# A nanobody against a cyanobacterial DUF1818 protein, step by step

The target was a DUF1818 domain-containing protein from Cyanobacteriota: MSRILKSGEGWRLGWDATASEFKGLVGGNDWAIELTEEEWNDFRRLSDQLHEALQQIAQELMDEERISCELESDRIWLEAEGFPNAYSLRLIVQSGRRAEGYWENALELRQALNTIEGF

The starting binder was a 122-residue nanobody: QVQLVESGGALVQPGGSLRLSCAASGFTSSVYIMRWYRQAPGKEREWVAGISHSRGQTSYEDSVEGRFTISRDDARNTVYLQMNSLKPEDTAVYYCTKLDYDFELPSPRTYWGQGTQVTVSS

Structure prediction before any mutation:
Amino acid sequence: MSRILKSGEGWRLGWDATASEFKGLVGGNDWAIELTEEEWNDFRRLSDQLHEALQQIAQELMDEERISCELESDRIWLEAEGFPNAYSLRLIVQSGRRAEGYWENALELRQALNTIEGF
Amino acid sequence: QVQLVESGGALVQPGGSLRLSCAASGFTSSVYIMRWYRQAPGKEREWVAGISHSRGQTSYEDSVEGRFTISRDDARNTVYLQMNSLKPEDTAVYYCTKLDYDFELPSPRTYWGQGTQVTVSS
């Protein structure tokens, strides 16, 4: 079995290395988006960059300050919003089809994403 | 290089209104917060308000919330502070700042403007 499925509060992740086109799946309770390997790799990379930015900025933030930051690649757009220890994540796929996903709290999702290794 | 230039400081009567502007120049990263600070004579600088880049989330120090509004005009690269119901205790030099994060050089940096004087007195 080469399929991996992980889930938690408000999120789901899937990976199937044997799939011909859409190796990745991301979703919430009521929605899912299939991702190509390139889109999946962008999602993992950009989510890590946004998380690191929030952690680096955290010591400079006032307690009252919400922050939003975004990154994009040719294939996806990703935005983190909230506080460094409690932020939402919004994904837009823009690589020839349009799909949008949103997670109210992205910390557990991001940790789980990092446990699904590509080669 | 990032440069911040404040303008709009003036002498106003209590209860009056004033709008400060902060013109930003220099190409910057996509992750930043614009802020206003103020410093009254003999006191430390204090944070007044902030606005995030992506969504424009605003935040305020308790004593100004409801009276001051931070906003921005992306086309002009300008941040504003609308100050209403001004009180003598709002008298200070107001500074525009930018907390900036560059993904290519992952380190936060803060840039400061020169300040603009606001005086509230009868």

The site spanned a target helix (Gln49 to Glu60), a loop (Leu61 to Ile67) and a strand (Ser68 to Leu71), with Glu79, Glu81 and Arg90 nearby. Residues are numbered sequentially along each chain, not by an antibody scheme. Every structure and effect here came from comparing computed predictions, and none was measured. Each step mutated the parent sequence, meaning the best design up to that point.

## The CDR loops against the helix and strand

Step 1 changed Val31 to Met and Ser54 to Gly. Val31 had rested on the target's Cys69, while Ser54 had touched Cys69 and hydrogen-bonded to Ser68 and Glu79. These CDR1 and CDR2 mutations were predicted to strengthen binding, and both entered the parent sequence. Met31 still met Cys69 and Gly54 made no lasting contact, but the binder's His53 gained a hydrogen bond to target Ser68. A longer hydrophobic side chain or a more flexible CDR2 could have been responsible.

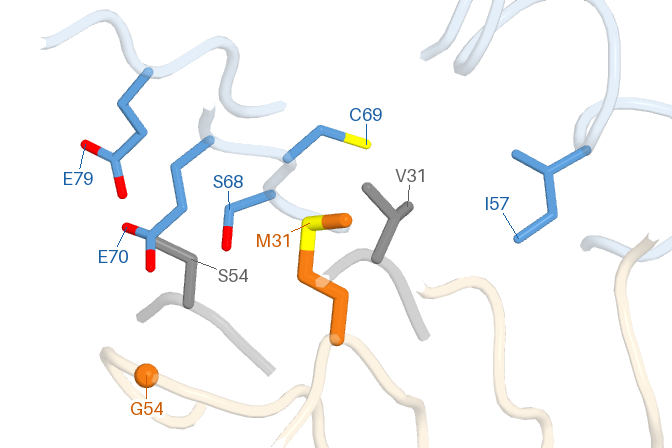
Val31 to Met and Ser54 to Gly, with old side chains in gray, new ones in orange and target residues, including Ser68, Cys69 and Glu79, in blue. These views use one predicted model apiece and draw its polar contacts as dashes; the text follows the consensus of the predictions, so the two can differ.

Step 2 changed Tyr101 to Leu in CDR3. The tyrosine had lain against the target's Ile57, Ile67 and Cys69 and hydrogen-bonded to the Ser68 backbone. Taken on its own, the mutation appeared to strongly disfavor binding in the model, and it was dropped. The binder could no longer be placed reliably. Leucine may have lacked the ring's reach or its hydroxyl group.

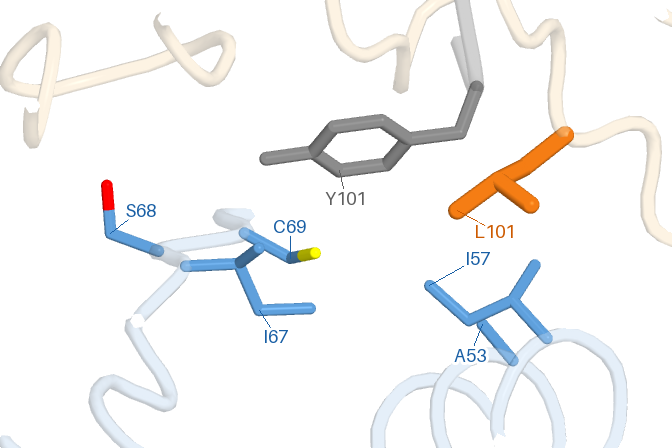
Tyr101 to Leu beside target Ile57, Ile67, Ser68 and Cys69.

Step 3 paired Ser59 to Tyr with Phe103 to Met. Ser59 had touched the target's Glu64 and Glu65, and Phe103 its Leu50, Ala53 and Leu71. For this variant, predicted affinity declined, so the parent sequence stood. Tyr59 added a hydrogen bond to the target's Arg66 backbone, Met103 traded Leu50 for Gln49, and the binder's Trp47 left Glu64. Either added bulk at 59 or the missing ring at 103 might explain the decline.

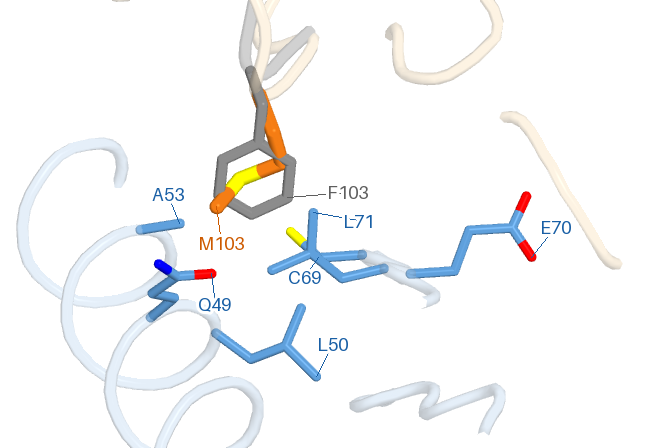
Phe103 to Met among target Gln49, Leu50, Ala53 and Leu71.

Step 4 changed Pro106 to Gly, where the proline had only grazed the target's Gln56. This CDR3 mutation was predicted to strengthen binding and was carried forward. Glycine was just as peripheral, but contacts shifted elsewhere: the binder's Ser30 engaged target Glu70 and Met31 reached Ala53, while binder residues His53 and Tyr101 each lost a hydrogen bond to Ser68. Removing proline's backbone constraint probably let the binder settle differently.

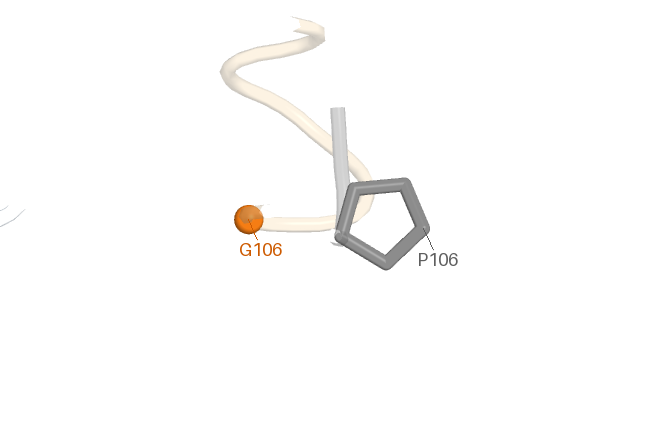
Pro106 to Gly, with the old binder laid onto the new pose and no target residue close enough to draw.

Step 5 changed Phe103 to Trp, at a ring that now sat on the target's Ala53, Cys69 and Leu71. By itself, the mutation appeared neutral for predicted binding and was not kept. Tryptophan held those contacts and added Gln49, suggesting that the patch had room for a larger ring but little to offer it.

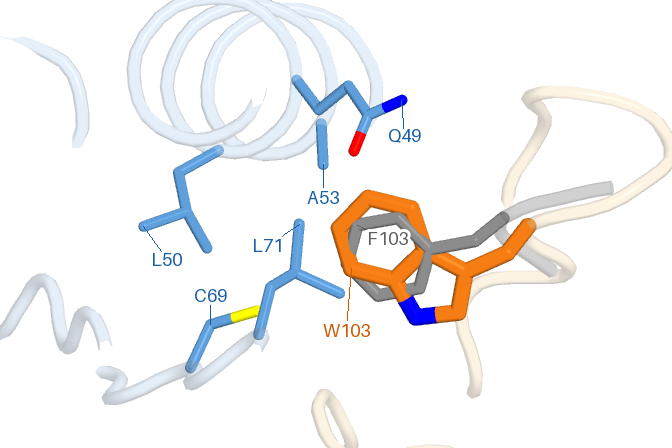
Phe103 to Trp against target Gln49, Ala53, Cys69 and Leu71.

Step 6 combined His53 to Ala with Phe103 to Leu. His53 had hydrogen-bonded to the target's Ser68 and Glu70, and Phe103 had covered its Ala53, Cys69 and Leu71. Predicted affinity fell, and the variant was set aside. The new alanine kept the backbone bond to Ser68 but lost Glu70, and Leu103 reached only Leu71. Both losses plausibly contributed.

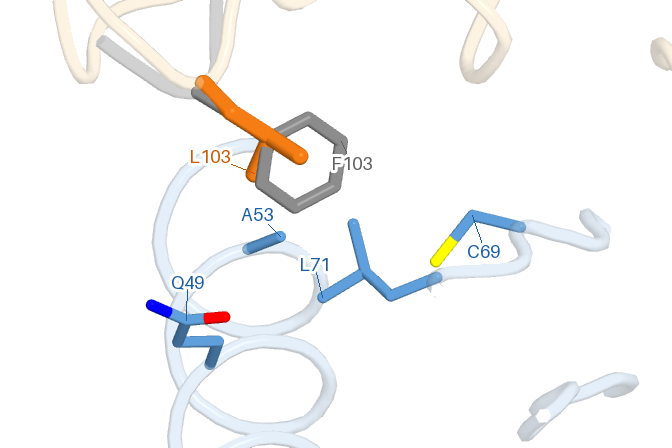
Phe103 to Leu near target Ala53, Cys69 and Leu71.

## The hydrophobic patch and its polar rim

Step 7 changed Met31 to Val and His53 to Ser. Met31 had spanned the target's Ala53, Leu54, Ile57, Ile67 and Cys69, while His53 had bonded to Ser68 and Glu70. These CDR1 and CDR2 mutations were predicted to weaken binding and were discarded. Val31 touched only Cys69, and Ser53 bonded to the Ser68 backbone without reaching Glu70. Each side chain was probably too short for its predecessor's role.

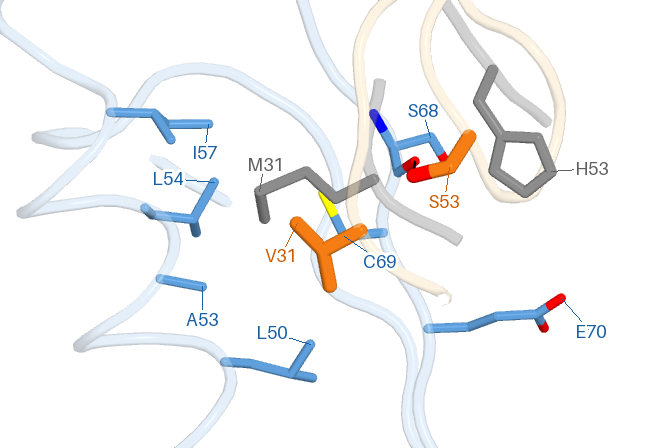
Met31 to Val and His53 to Ser with target Ala53, Leu54, Ile57, Ser68, Cys69 and Glu70.

Step 8 changed Met34 to Arg and Gln57 to Asp. Met34 had made no lasting target contact, whereas Gln57 had leaned on the target's Arg66 and hydrogen-bonded to Glu81. Taken together, they appeared binding-neutral in the model, and neither was kept. Arg34 found no steady partner. Asp57 formed a salt bridge with Arg66 but sat near the negative Glu81, so attraction and repulsion may have cancelled.

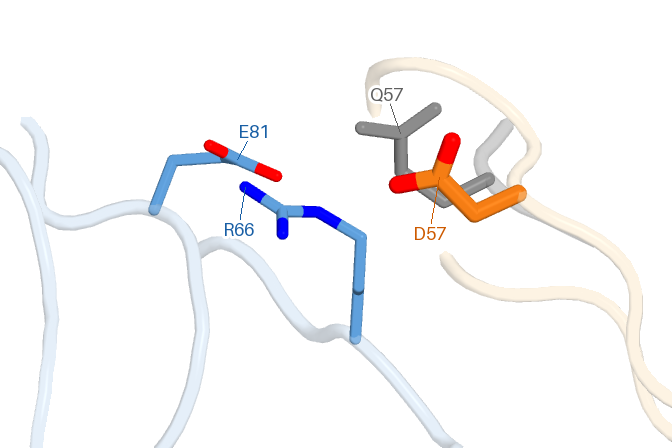
Gln57 to Asp with target Arg66 and Glu81.

Step 9 changed Asp100 to Glu, at a CDR3 position with no consistent target contact. For this variant, predicted affinity held steady, and the parent sequence was unchanged. Glu100 merely brushed the target's Ile57, and keeping the same charge at the fringe probably altered little.

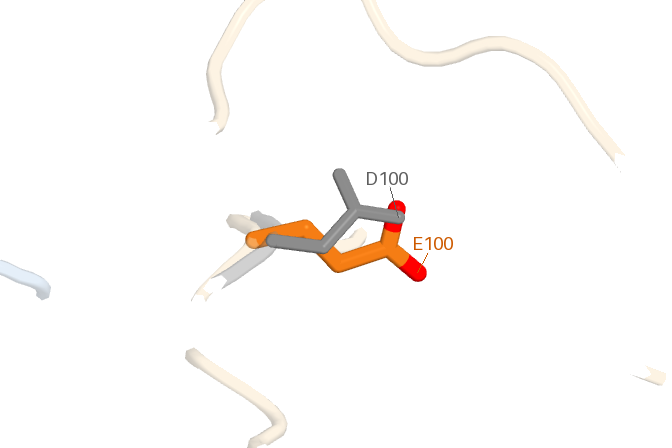
Asp100 to Glu, with no target residue near enough to draw.

Step 10 paired Met31 to Val with Gln57 to Ser. Met31 had bridged the target's helix and its Ile67 and Cys69, while Gln57 had met Arg66 and Glu81. This pair of CDR mutations was predicted to weaken binding and was left behind. Val31 kept Ile67 and Cys69 but lost the helix, and Ser57 lost the bond to Glu81. As in step 7, valine's short reach was a likely cause, though neither step isolated it.

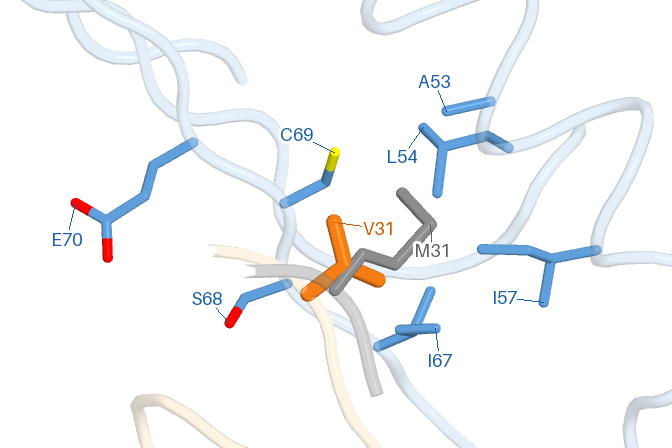
Met31 to Val facing target Ala53, Leu54, Ile57, Ile67 and Cys69.

Step 11 changed Met31 to Leu and Asp100 to Glu. Met31 had covered that same hydrophobic patch, and Asp100 had lacked a steady partner. Together, the mutations appeared to favor predicted binding, and both joined the parent sequence. Leu31 kept all of methionine's partners, Glu100 stayed uninvolved, and the binder's Ser52 gained contact with target Ile67. Since Asp100 to Glu alone had been neutral, leucine probably supplied the gain, perhaps by filling the same space with a less flexible side chain.

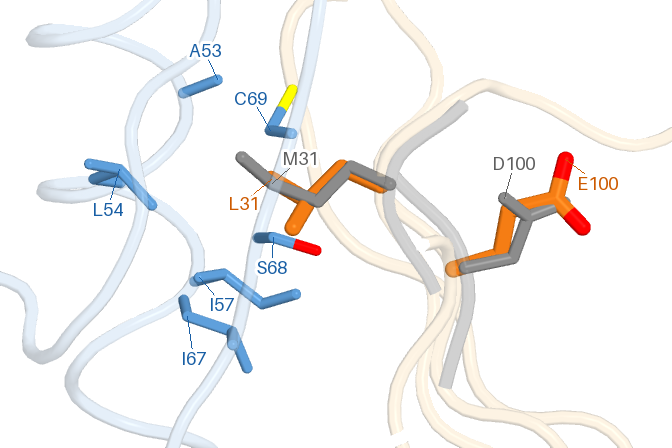
Met31 to Leu and Asp100 to Glu with target Ala53, Leu54, Ile57, Ile67 and Cys69.

Step 12 changed Leu31 to Val and Phe103 to Met. Both old residues had touched the target's Ala53 and Cys69, with Leu31 extending to Leu54, Ile57 and Ile67, and Phe103 to Leu71. Predicted affinity declined sharply, and the variant was dropped. Val31 retained only Cys69, and Met103 only Leu71. Losing helix contact at both positions likely left the patch poorly covered.

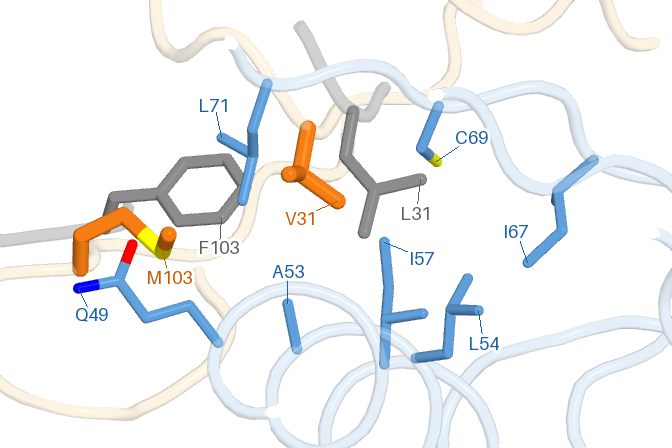
Leu31 to Val and Phe103 to Met with target Ala53, Leu54, Ile57, Cys69 and Leu71.

## Around the helix end and the acidic loop

Step 13 changed Arg35 to Asp and Tyr101 to Gly. Arg35 had formed a salt bridge with the target's Glu65 and a hydrogen bond to its Glu60 backbone, while Tyr101 now lay on Ala53 and Gln56. These CDR1 and CDR3 mutations were predicted to weaken binding greatly and were discarded. No reliable binding arrangement emerged. Aspartate would be expected to repel the acidic loop, and glycine removed the ring entirely, so either might have sufficed.

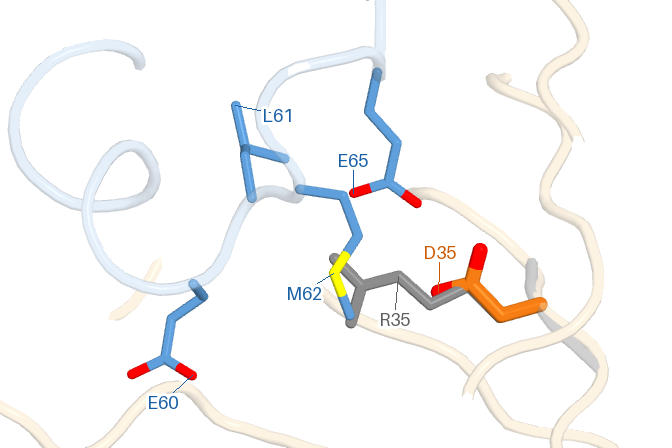
Arg35 to Asp, with the variant laid onto the earlier design's pose beside target Glu60, Leu61, Met62 and Glu65.

Step 14 changed Gly56 to Asp and Ser107 to Pro, neither old residue having held a steady target contact. As a pair, they appeared to strongly disfavor binding in the model and were not kept. Asp56 found no partner and Pro107 skimmed target Gln56, while the binder's Ser30 and His53 lost their hydrogen bonds to Glu70. Local contacts did not explain the drop, but replacing glycine or adding proline may have distorted a loop.

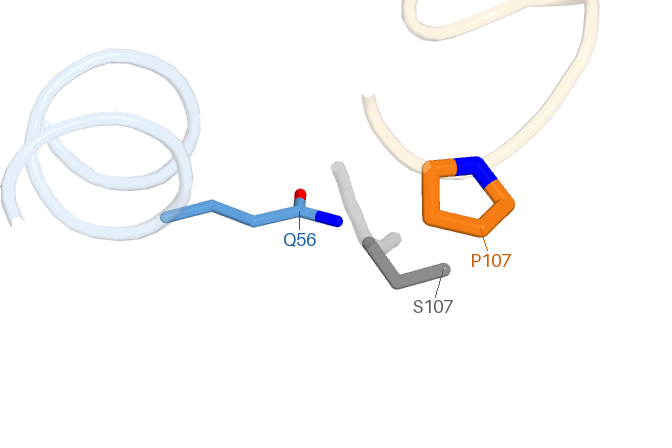
Ser107 to Pro beside target Gln56.

Step 15 changed Arg35 to Tyr, replacing the partner of the target's Glu60 backbone and Glu65. For this variant, predicted affinity declined, and arginine stayed. Tyr35 touched and hydrogen-bonded to target Met62 and Glu65, but the salt bridge and the Glu60 bond were gone. Neutral hydrogen bonds apparently could not replace a positive charge on this acidic surface.

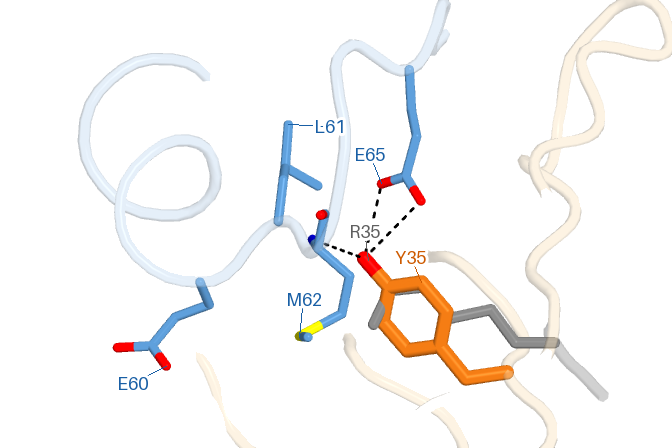
Arg35 to Tyr with target Glu60, Leu61, Met62 and Glu65.

Step 16 changed Leu31 to His and Pro108 to Leu. Leu31 had filled the hydrophobic patch, and Pro108 had rested on the target's Gln56 and Glu60. These CDR1 and CDR3 mutations were predicted to weaken binding substantially and were dropped. His31 bonded to the target's Glu70 backbone but kept only Cys69 from the patch, while Leu108 traded Glu60 for Ile57. A polar ring probably suited the patch poorly, although losing the proline could also have mattered.

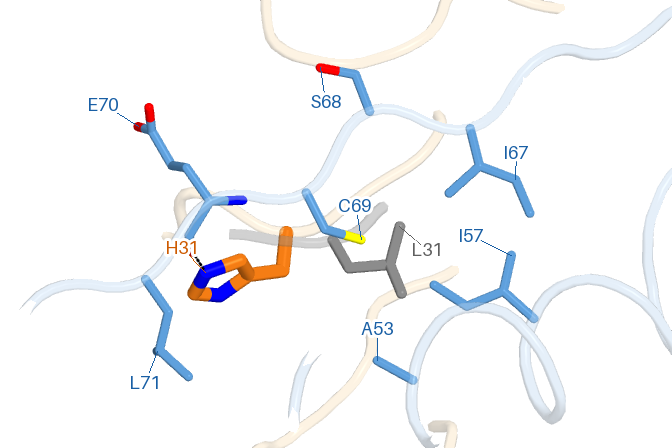
Leu31 to His near target Ala53, Ile57, Ile67, Cys69 and Glu70.

Step 17 changed Ile33 to Lys and Gln57 to Tyr. Ile33 had sat against the target's Leu61, Glu65 and Ile67, while Gln57 had touched Arg66 and bonded to Glu81 and the Ile67 backbone. Taken together, the mutations appeared to disfavor predicted binding, and the parent sequence stood. Lys33 kept its neighbors and added a bond to the Arg66 backbone, while Tyr57 kept the Glu81 bond but lost the one to Ile67. That loss, or a charge placed among hydrophobic residues, may have been the cost.

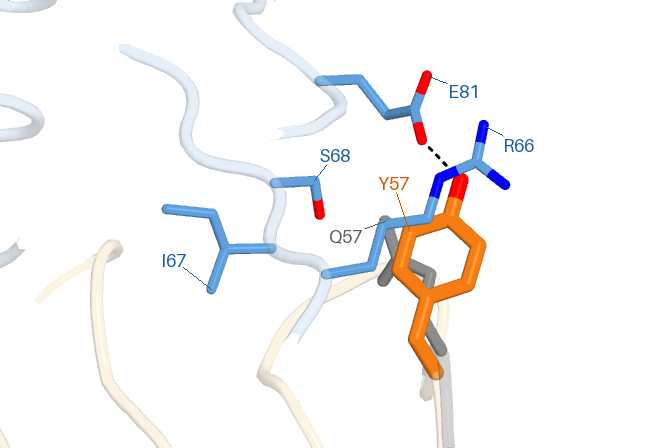
Gln57 to Tyr with target Arg66, Ile67, Ser68 and Glu81.

## The interface as a whole

The best design overall came from step 11: QVQLVESGGALVQPGGSLRLSCAASGFTSSLYIMRWYRQAPGKEREWVAGISHGRGQTSYEDSVEGRFTISRDDARNTVYLQMNSLKPEDTAVYYCTKLEYDFELGSPRTYWGQGTQVTVSS

It differed from the start by Val31 to Leu, Ser54 to Gly, Asp100 to Glu and Pro106 to Gly. It was predicted to bind far better, with a confidently modelled interface.

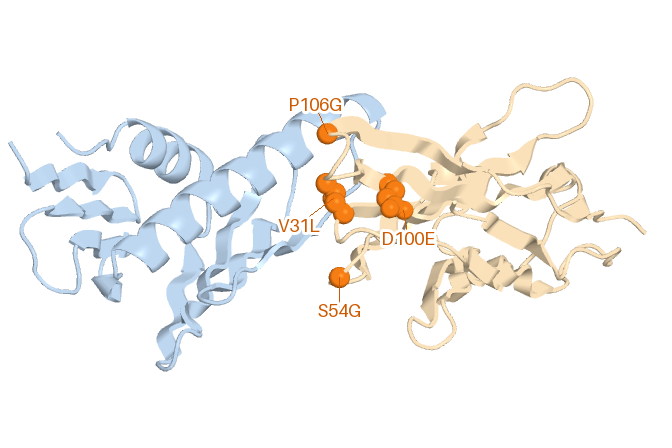
The whole final complex, with the target in pale blue, the binder in pale orange and side chains that differ from the start as orange spheres.

The predictions favored hydrophobic cover between the target's helix and strand. At binder position 31, leucine did best and methionine also spanned the patch. Aromatic rings suited CDR3, with tyrosine at 101 and phenylalanine or tryptophan at 103. The binder's Ile33 extended this cover to target Leu61 and Ile67, and its framework residues Tyr37 and Trp47, never varied, rested on target Met62.

Around that core, the predictions favored a positive Arg35 facing target Glu65, along with hydrogen-bonding side chains such as the binder's His53 for Glu70 and Gln57 for Glu81. Glycine was favored at binder position 106 and possibly at 54, while position 100 accepted either acidic residue.

They argued against replacing the binder's Arg35 or losing its Tyr101 ring. Paired mutations gave less certain warnings against a short or polar side chain at 31, a non-aromatic one at 103, a small one at 53, lysine at 33, and aspartate at 56 together with proline at 107.